Antibody Fv design against a protein phosphatase 2A regulatory B subunit

The target was a regulatory B subunit of protein phosphatase 2A from jawed vertebrates, possibly only one domain of it. Such subunits help direct the phosphatase to its substrates.

Target sequence: LPLCPYSPPHPTQVMFLGEMEEILDVIEPSQFVKIQEPLFKQVARCVSSPHFQVAERALYFWNNEYILSLIEDNCHTVLPAVFGTLYQVSKEHWNQTIVSLIYNVLKTFMEMNGKLFDELTASYKLEKQQEQQKAQERQELWQGLEELRLRRLQGTQGAKEAPLQRLTPQVATSGGQS

The site was a mostly helical surface running roughly from target Phe83 to Gln132, with Trp94 in a connecting loop. The binder was an antibody Fv, numbered sequentially along each chain. All structures and binding effects described here were computed, and none was measured.

Starting design: VH: QVQLQESGPGLVKPSETLSLTCTVSGGSISNRYSNWGWIRQPPGKGLEWIGSIDSEEFTLYNPSLKSRVTISVDTSKNQFSLKMNSMTAADTAVYYCARQGHVESGGGGSVYEHPLDYWGQGTLVTVSS VL: QSALTQPPSVSGAPGQRVAISCTGSSAVNLSFVDVHWYQQLPRTAPKLLIYGDSQRPSGVPDRFSGSQSGTSASLVITGLQPEDEADYFCQSFDFYGESIVFGTGTKVTVL

Here is the predicted structure of the unmutated complex.
Amino acid sequence: LPLCPYSPPHPTQVMFLGEMEEILDVIEPSQFVKIQEPLFKQVARCVSSPHFQVAERALYFWNNEYILSLIEDNCHTVLPAVFGTLYQVSKEHWNQTIVSLIYNVLKTFMEMNGKLFDELTASYKLEKQQEQQKAQERQELWQGLEELRLRRLQGTQGAKEAPLQRLTPQVATSGGQS
Amino acid sequence: QVQLQESGPGLVKPSETLSLTCTVSGGSISNRYSNWGWIRQPPGKGLEWIGSIDSEEFTLYNPSLKSRVTISVDTSKNQFSLKMNSMTAADTAVYYCARQGHVESGGGGSVYEHPLDYWGQGTLVTVSS
Amino acid sequence: QSALTQPPSVSGAPGQRVAISCTGSSAVNLSFVDVHWYQQLPRTAPKLLIYGDSQRPSGVPDRFSGSQSGTSASLVITGLQPEDEADYFCQSFDFYGESIVFGTGTKVTVL
Repeated sequence: LPLCPYSPPHPTQVMFLGEMEEILDVIEPSQFVKIQEPLFKQVARCVSSPHFQVAERALYFWNNEYILSLIEDNCHTVLPAVFGTLYQVSKEHWNQTIVSLIYNVLKTFMEMNGKLFDELTASYKLEKQQEQQKAQERQELWQGLEELRLRRLQGTQGAKEAPLQRLTPQVATSGGQS
Repeated sequence: QVQLQESGPGLVKPSETLSLTCTVSGGSISNRYSNWGWIRQPPGKGLEWIGSIDSEEFTLYNPSLKSRVTISVDTSKNQFSLKMNSMTAADTAVYYCARQGHVESGGGGSVYEHPLDYWGQGTLVTVSS
Repeated sequence: QSALTQPPSVSGAPGQRVAISCTGSSAVNLSFVDVHWYQQLPRTAPKLLIYGDSQRPSGVPDRFSGSQSGTSASLVITGLQPEDEADYFCQSFDFYGESIVFGTGTKVTVL
């Protein structure tokens, strides 16, 4: 069950994250290993929450020294489970307090395993570039279909091979402020 | 369009304090998606970031300068300022103010990763007895 | 040392292609943090030329392009013109040290 996008109201989600931390404070390492991946994928979803308090609470797990020791001992599972979300939110989130907390987590990851951090960074940057290329290709396809539709509306009289006025987007894909 | 203008003295005596002001027009200094920064360039040399301040008055400073730099904001005048103590001849440089932000993006993510998209003209500050 | 390393100078004839490298130290991870480029014409303030590794602001000719791979970034000028004679700086953010860092600067000379 997702805690954040389809979960109860955010005060309940904040309380649930607090209860989860209490459980983790006393968890045996062998039990942590069994749940670590789905747990941290769910924590990552909470970091992406539109509710500031939920995202903030999820990021405070990294202030817990025992939890940090568990993460460090299992970094090859935990770091990949959360890295994509931390990377994306650090680049896109509007709230500078959340971004700063994510930066602190990312610094901790780099200190834990710099090689893994670099590998995850490179992999995610490539994935983002490929997603951007596919989005560009989809946009070009839709513009081509709109040009074809416009040509059909002009009819066939004297329009064979005639150039069509291209519909051009008014705003570049990189622009906008919120 | 956002425009930035530096003002302040062009000559400072050794050991005294430099005080510069940057006036922002065409945009609000309280914009939560922008930082406001000071950068300097000694004659014939490269660019050095001094520090930045955000809309909530959180500051970051170049570690090598931090002990003697203060950046502040005056939202009523739409201005931000630089004070640098204990000036020496090595501090002679052109001082620029700049906006760290991006007019063509949504402004999300860390403002510190945003480019310096608008710069003032720069003001030469000479430190001489 | 947090500086980004650039060649001190490059040159080319009009119409040629020049490339400027920007290499991070171990303290600056150019794969994680985007690289921006600035053009500084003589006696003027720097101007944003490329942002986000490869994006051009409105008004910048498409003969300027940027890229990033591994631990370095590159600015390429094709169709070199006399007005391109300037100093060029890369810039990134050292998120570990929480510092904005500039490259050492490259003077482009048009022959």

At the start, heavy-chain CDR-H3 lay against target Lys91, Gln96 and Tyr103. The light chain set aromatic side chains against target Tyr87, Leu106, Met110 and Phe117, and formed salt bridges with Lys107 and Lys125. This design was the first lead.

The first candidate combined heavy-chain Val103 to Leu with heavy-chain Glu113 to Asp, and predicted binding was essentially unchanged. Neither valine nor leucine made steady contact with the target. The shorter aspartate kept the salt bridge to target Lys91 but lost the hydrogen bond and packing with target Tyr103, which suggested that the charge mattered more than the reach. The lead stayed as it was.

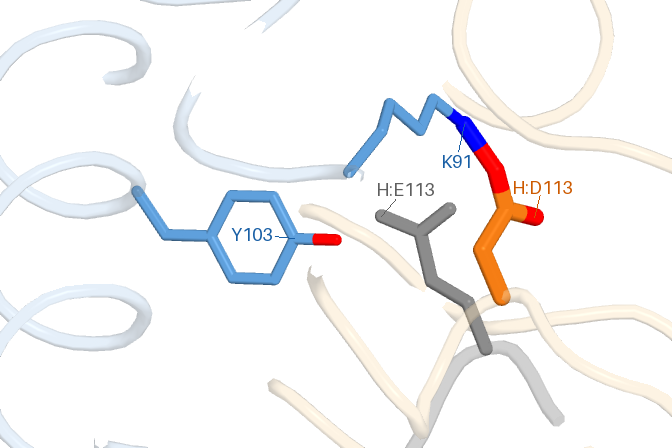
Heavy-chain Glu113 to Asp near target Lys91 and Tyr103, with the old side chain in gray, the new one in orange and target residues in blue. Dashes in these pictures mark polar contacts in a single prediction; a bond that most other predictions lack is treated as absent in the text.

Heavy-chain Gly106 to Pro also left predicted binding about where it was. This CDR-H3 position had no steady target contact with either residue. Proline restricts the backbone, and heavy-chain Ser110 lost its hydrogen bond to target Tyr103, but neither change had an evident net effect. The mutation was not kept.

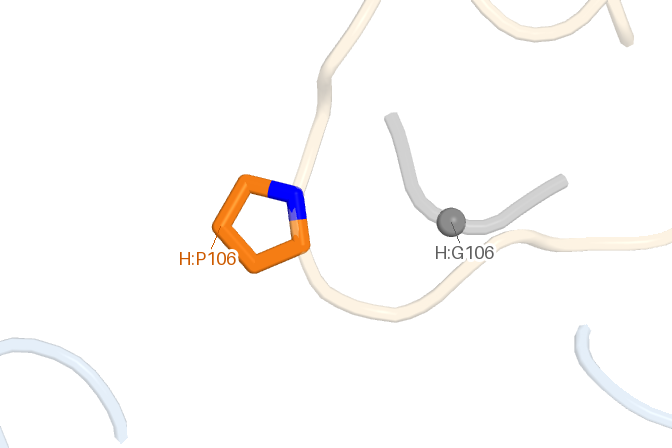
Heavy-chain Gly106 to Pro, with the old binder laid onto the new pose and no target residue close enough to draw.

Heavy-chain Gly107 to Leu, together with heavy-chain Gly109 to Met, was predicted to weaken binding. The backbone of the new leucine gained a hydrogen bond to target Gln132. The methionine kept glycine's backbone bond to target Lys91 but lost those to His93 and Gln96, and the pose shifted. Glycine permits conformations that larger residues disfavor, so the loop may have fitted less easily, though neither mutation was tested alone. Both were dropped.

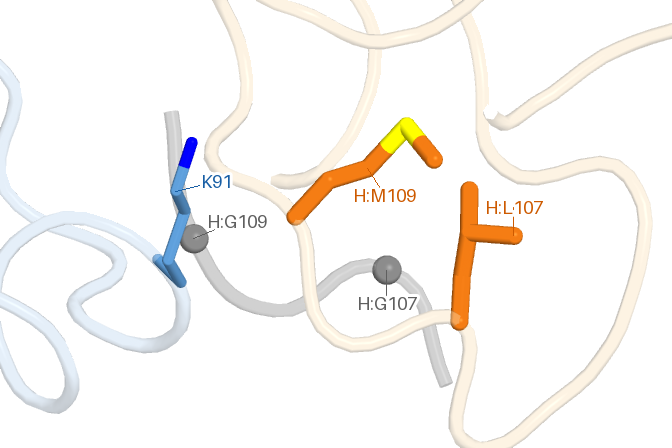
Heavy-chain Gly107 to Leu and Gly109 to Met near target Lys91, with the old binder laid onto the new pose.

The next candidate carried heavy-chain His102 to Lys and heavy-chain Tyr112 to Arg, and was predicted to improve binding. The lysine only grazed target Gln177. Where the tyrosine had made no steady contact, the arginine hydrogen-bonded to target Gln96 and Ser100 and lay against Val99 and Tyr103. A long side chain with a polar tip plausibly suited this mixed surface, although the gain belonged to the pair. This became the current lead.

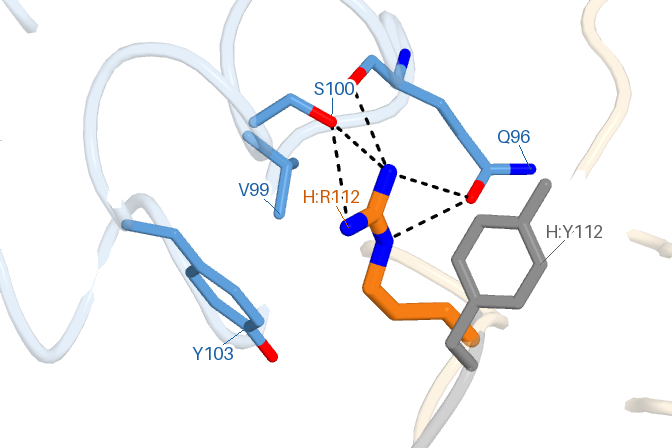
Heavy-chain Tyr112 to Arg among target Gln96, Val99, Ser100 and Tyr103, with the old binder laid onto the new pose.

Heavy-chain Arg32 to Trp and heavy-chain Arg112 to Trp were together predicted to impair binding severely. At position 32, in CDR-H1, tryptophan rested on target Trp94 as arginine had, but neighboring heavy-chain Tyr33 lost its contact there. At 112, tryptophan still engaged target Gln96 but gave up Val99, Ser100 and Tyr103. A rigid ring may have followed that surface less well than a flexible chain. The current lead was retained.

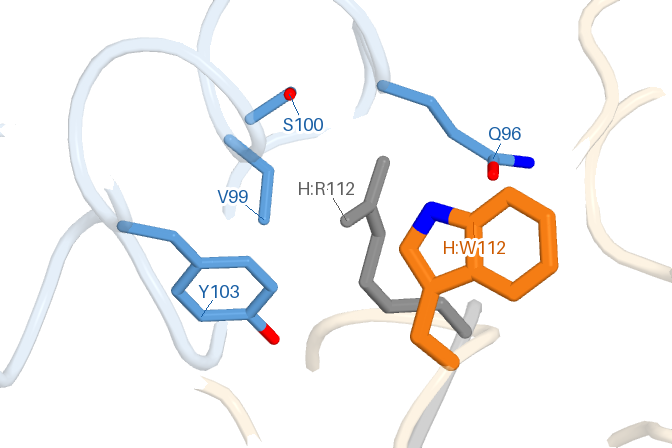
Heavy-chain Arg112 to Trp beside target Gln96, Val99, Ser100 and Tyr103.

With heavy-chain Ser110 to Tyr and light-chain Phe32 to Leu, predicted binding was sharply reduced. The serine had nestled against target Lys91, Glu92 and His93 through backbone hydrogen bonds, and tyrosine kept only the bond to Lys91. In CDR-L1, leucine still reached target Phe117 and Thr121 but lost the phenylalanine's packing against Tyr87 and Leu106 and its backbone bond to Lys91. Either crowding at the first position or underfilling at the second could have been responsible, and neither mutation was carried forward.

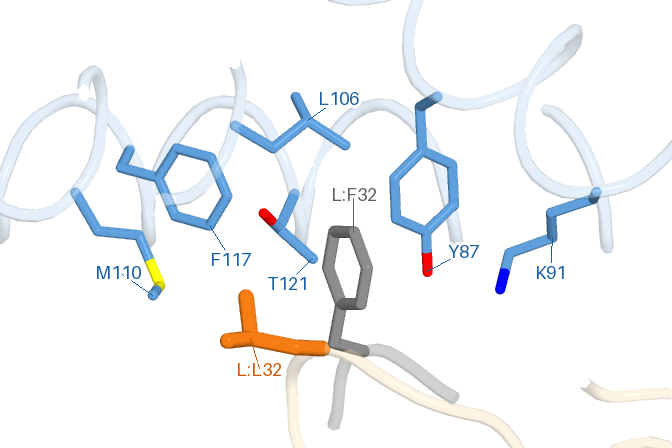
Light-chain Phe32 to Leu among target Tyr87, Lys91, Leu106, Met110, Phe117 and Thr121.

Heavy-chain Arg32 to Met made no appreciable difference to predicted binding. Methionine lay against target Trp94 just as arginine had, so the positive charge appeared dispensable. Heavy-chain Tyr33 again lost its contact with Trp94, making that loss an unlikely explanation for the tryptophan pair's result. The current lead kept its arginine.

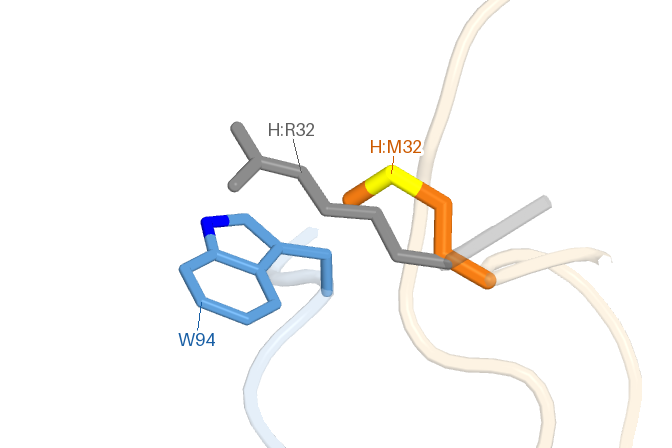
Heavy-chain Arg32 to Met beside target Trp94.

Heavy-chain Ser110 to Glu was predicted to diminish binding greatly. The complex could not be modelled with confidence, so there were no new contacts to interpret. Taken with the tyrosine candidate, this suggested little room for a larger residue where the loop met the target backbone, and nearby target Glu92 may also have repelled the added charge. Serine was retained.

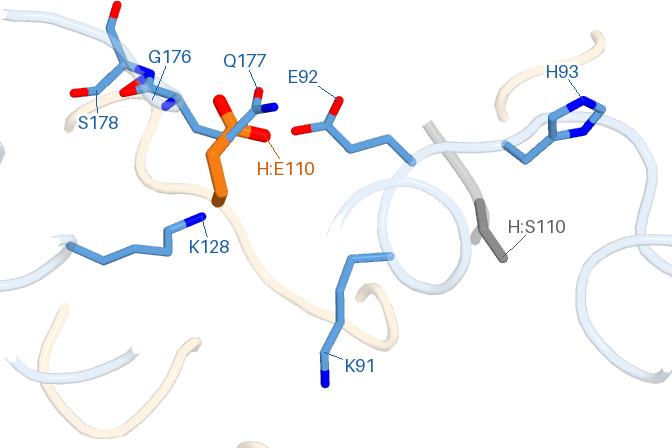
Heavy-chain Ser110 to Glu laid onto the earlier design's pose, near target Lys91, Glu92 and His93.

Pairing heavy-chain Arg112 to Lys with light-chain Val33 to Phe was predicted to strengthen binding. Lysine gave up arginine's hydrogen bonds to target Gln96 but kept one to Ser100, and lay along Gln96, Val99 and Tyr103. The valine had only brushed target Lys91, whereas phenylalanine reached target Tyr103. Added aromatic packing was a plausible benefit, but the two contributions could not be separated. Both mutations entered the current lead.

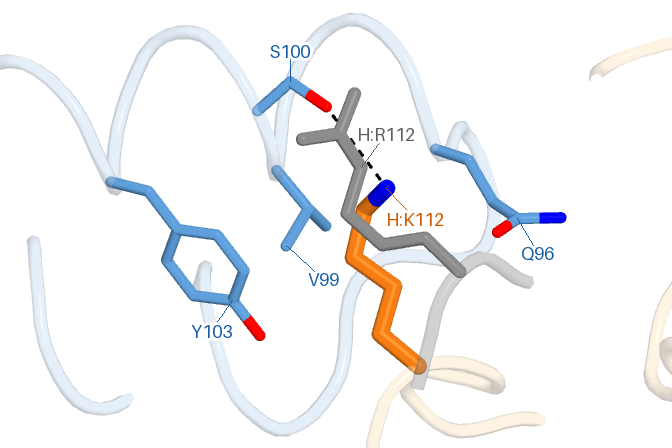
Heavy-chain Arg112 to Lys among target Gln96, Val99, Ser100 and Tyr103.

Light-chain Ser31 to Leu was predicted to boost binding. This CDR-L1 residue traded a hydrogen bond to target Asp118 for packing against Asp118, Thr121 and Ala122, while its backbone still bonded to Lys125. Covering that helix face was apparently worth more than a small polar contact, even though light-chain Gln68 lost its bond to target Lys125. The candidate became the current lead.

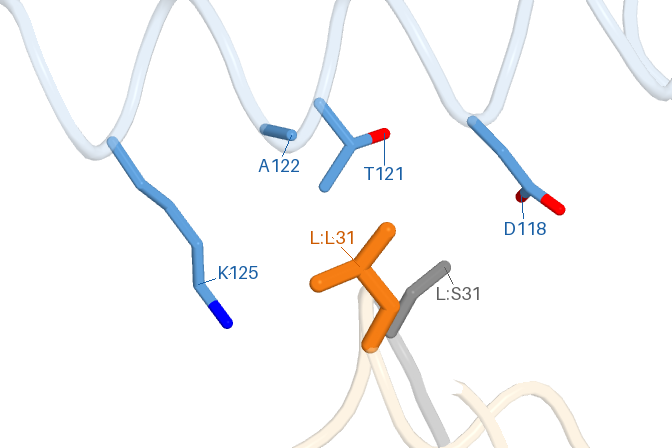
Light-chain Ser31 to Leu beside target Asp118, Thr121, Ala122 and Lys125.

For light-chain Phe95 to Leu, in CDR-L3, predicted binding was improved. Leucine kept the contacts with target Tyr103, Leu106 and Met110, lost Phe117 and added Lys107. The pose shifted, bringing heavy-chain Tyr33 onto target Trp94 and rearranging the contacts around target Gln96, while heavy-chain Ser110 lost its backbone bond to target Lys91. The smaller hydrophobic residue may have let the whole Fv settle differently. It was carried into the current lead.

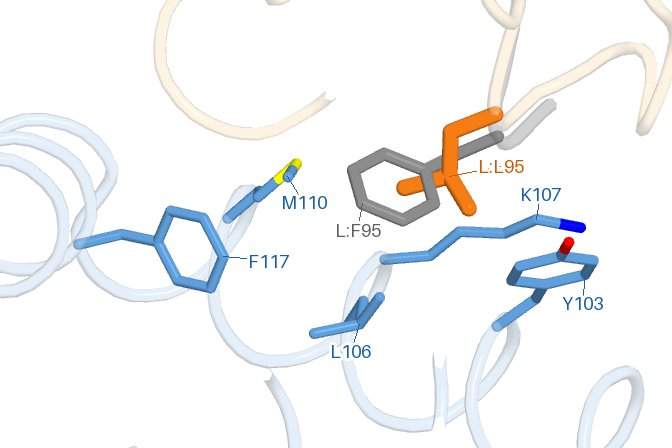
Light-chain Phe95 to Leu among target Tyr103, Leu106, Lys107, Met110 and Phe117.

Light-chain Leu31 to Ser, a return to the starting residue, was predicted to weaken binding. The backbone bond to target Lys125 survived, but the packing against Asp118 and Thr121 disappeared, and heavy-chain Asn35 and Asp54 lost contacts with target Gln96. This supported the value of leucine in a second background, and leucine stayed.

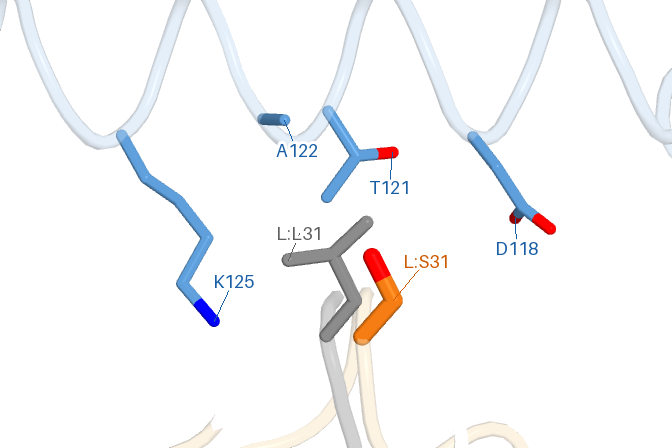
Light-chain Leu31 to Ser beside target Asp118, Thr121, Ala122 and Lys125.

Light-chain Phe93 to Met was predicted to impair binding. Both CDR-L3 residues touched target Tyr103, so the local contacts did not explain the result. The pose moved and the heavy-chain contacts around target Gln96 changed, perhaps because a flat ring had positioned the Fv more firmly than flexible methionine. Phenylalanine was kept.

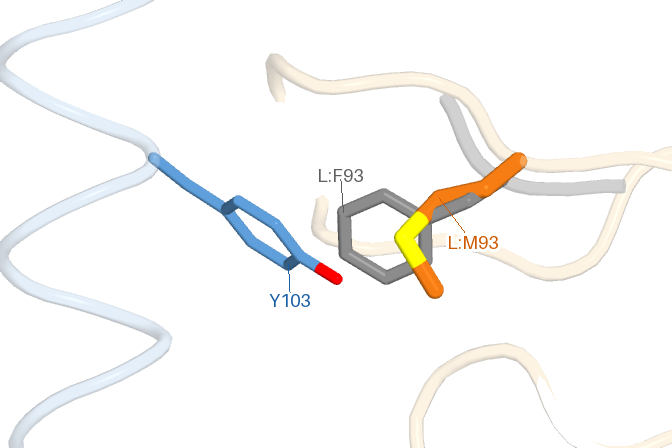
Light-chain Phe93 to Met beside target Tyr103.

Heavy-chain Tyr33 to Phe with light-chain Asp53 to Arg was predicted to weaken binding drastically. No reliable pose emerged. The tyrosine had rested on target Trp94, and the aspartate, in CDR-L2, had formed a salt bridge with target Lys125. Placing a positive charge opposite that lysine seemed more disruptive than removing a hydroxyl, but this remained an inference. Neither mutation was adopted.

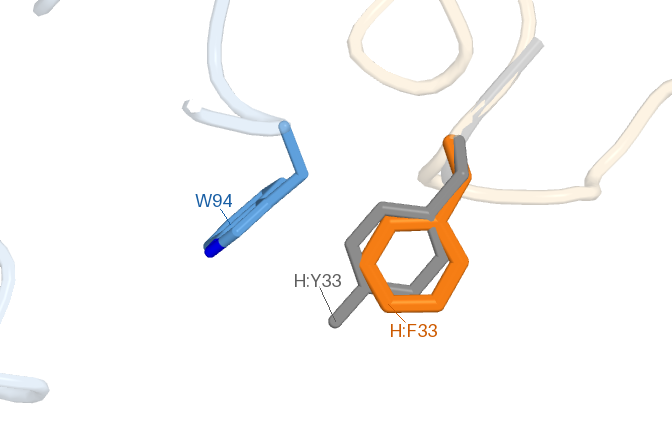
Heavy-chain Tyr33 to Phe laid onto the earlier design's pose, beside target Trp94.

The best design overall was the lead reached with light-chain Phe95 to Leu. It also carried heavy-chain Lys102 and Lys112 and light-chain Leu31 and Phe33. Its interface was modelled confidently, and its predicted binding was far better than at the start.

Final design: VH: QVQLQESGPGLVKPSETLSLTCTVSGGSISNRYSNWGWIRQPPGKGLEWIGSIDSEEFTLYNPSLKSRVTISVDTSKNQFSLKMNSMTAADTAVYYCARQGKVESGGGGSVKEHPLDYWGQGTLVTVSS VL: QSALTQPPSVSGAPGQRVAISCTGSSAVNLLFFDVHWYQQLPRTAPKLLIYGDSQRPSGVPDRFSGSQSGTSASLVITGLQPEDEADYFCQSFDLYGESIVFGTGTKVTVL

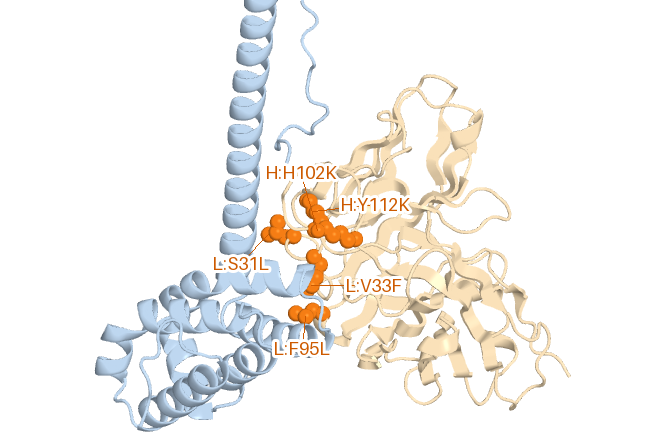
The final complex, with the target in pale blue, the binder in pale orange and side chains that differ from the start as orange spheres.

Overall, the predictions favored hydrophobic light-chain residues along the target helices: leucine at 31 against Asp118 and Thr121, leucine at 95 against Tyr103, Leu106 and Met110, and phenylalanine at 93 against Tyr103. Light-chain Phe32 covered the target patch around Tyr87 and Phe117 and was replaced only in a pair. Acidic residues met the target's lysines, with heavy-chain Glu113 and light-chain Asp34 at Lys91, light-chain Glu98 at Lys107 and light-chain Asp53 at Lys125. The heavy chain's CDR-H1 and CDR-H2 held target Trp94 and Gln96.

The favored candidates had a small residue at heavy-chain 110, a long basic one at heavy-chain 112 and phenylalanine at light-chain 33, although none of these kept a steady contact in the final pose. The predictions argued against glutamate at heavy-chain 110, serine at light-chain 31 and methionine at light-chain 93. On the weaker evidence of paired mutations, they also disfavored bulky replacements for heavy-chain Gly107, Gly109 and Ser110, tryptophan at heavy-chain 112, and a positive charge facing target Lys125.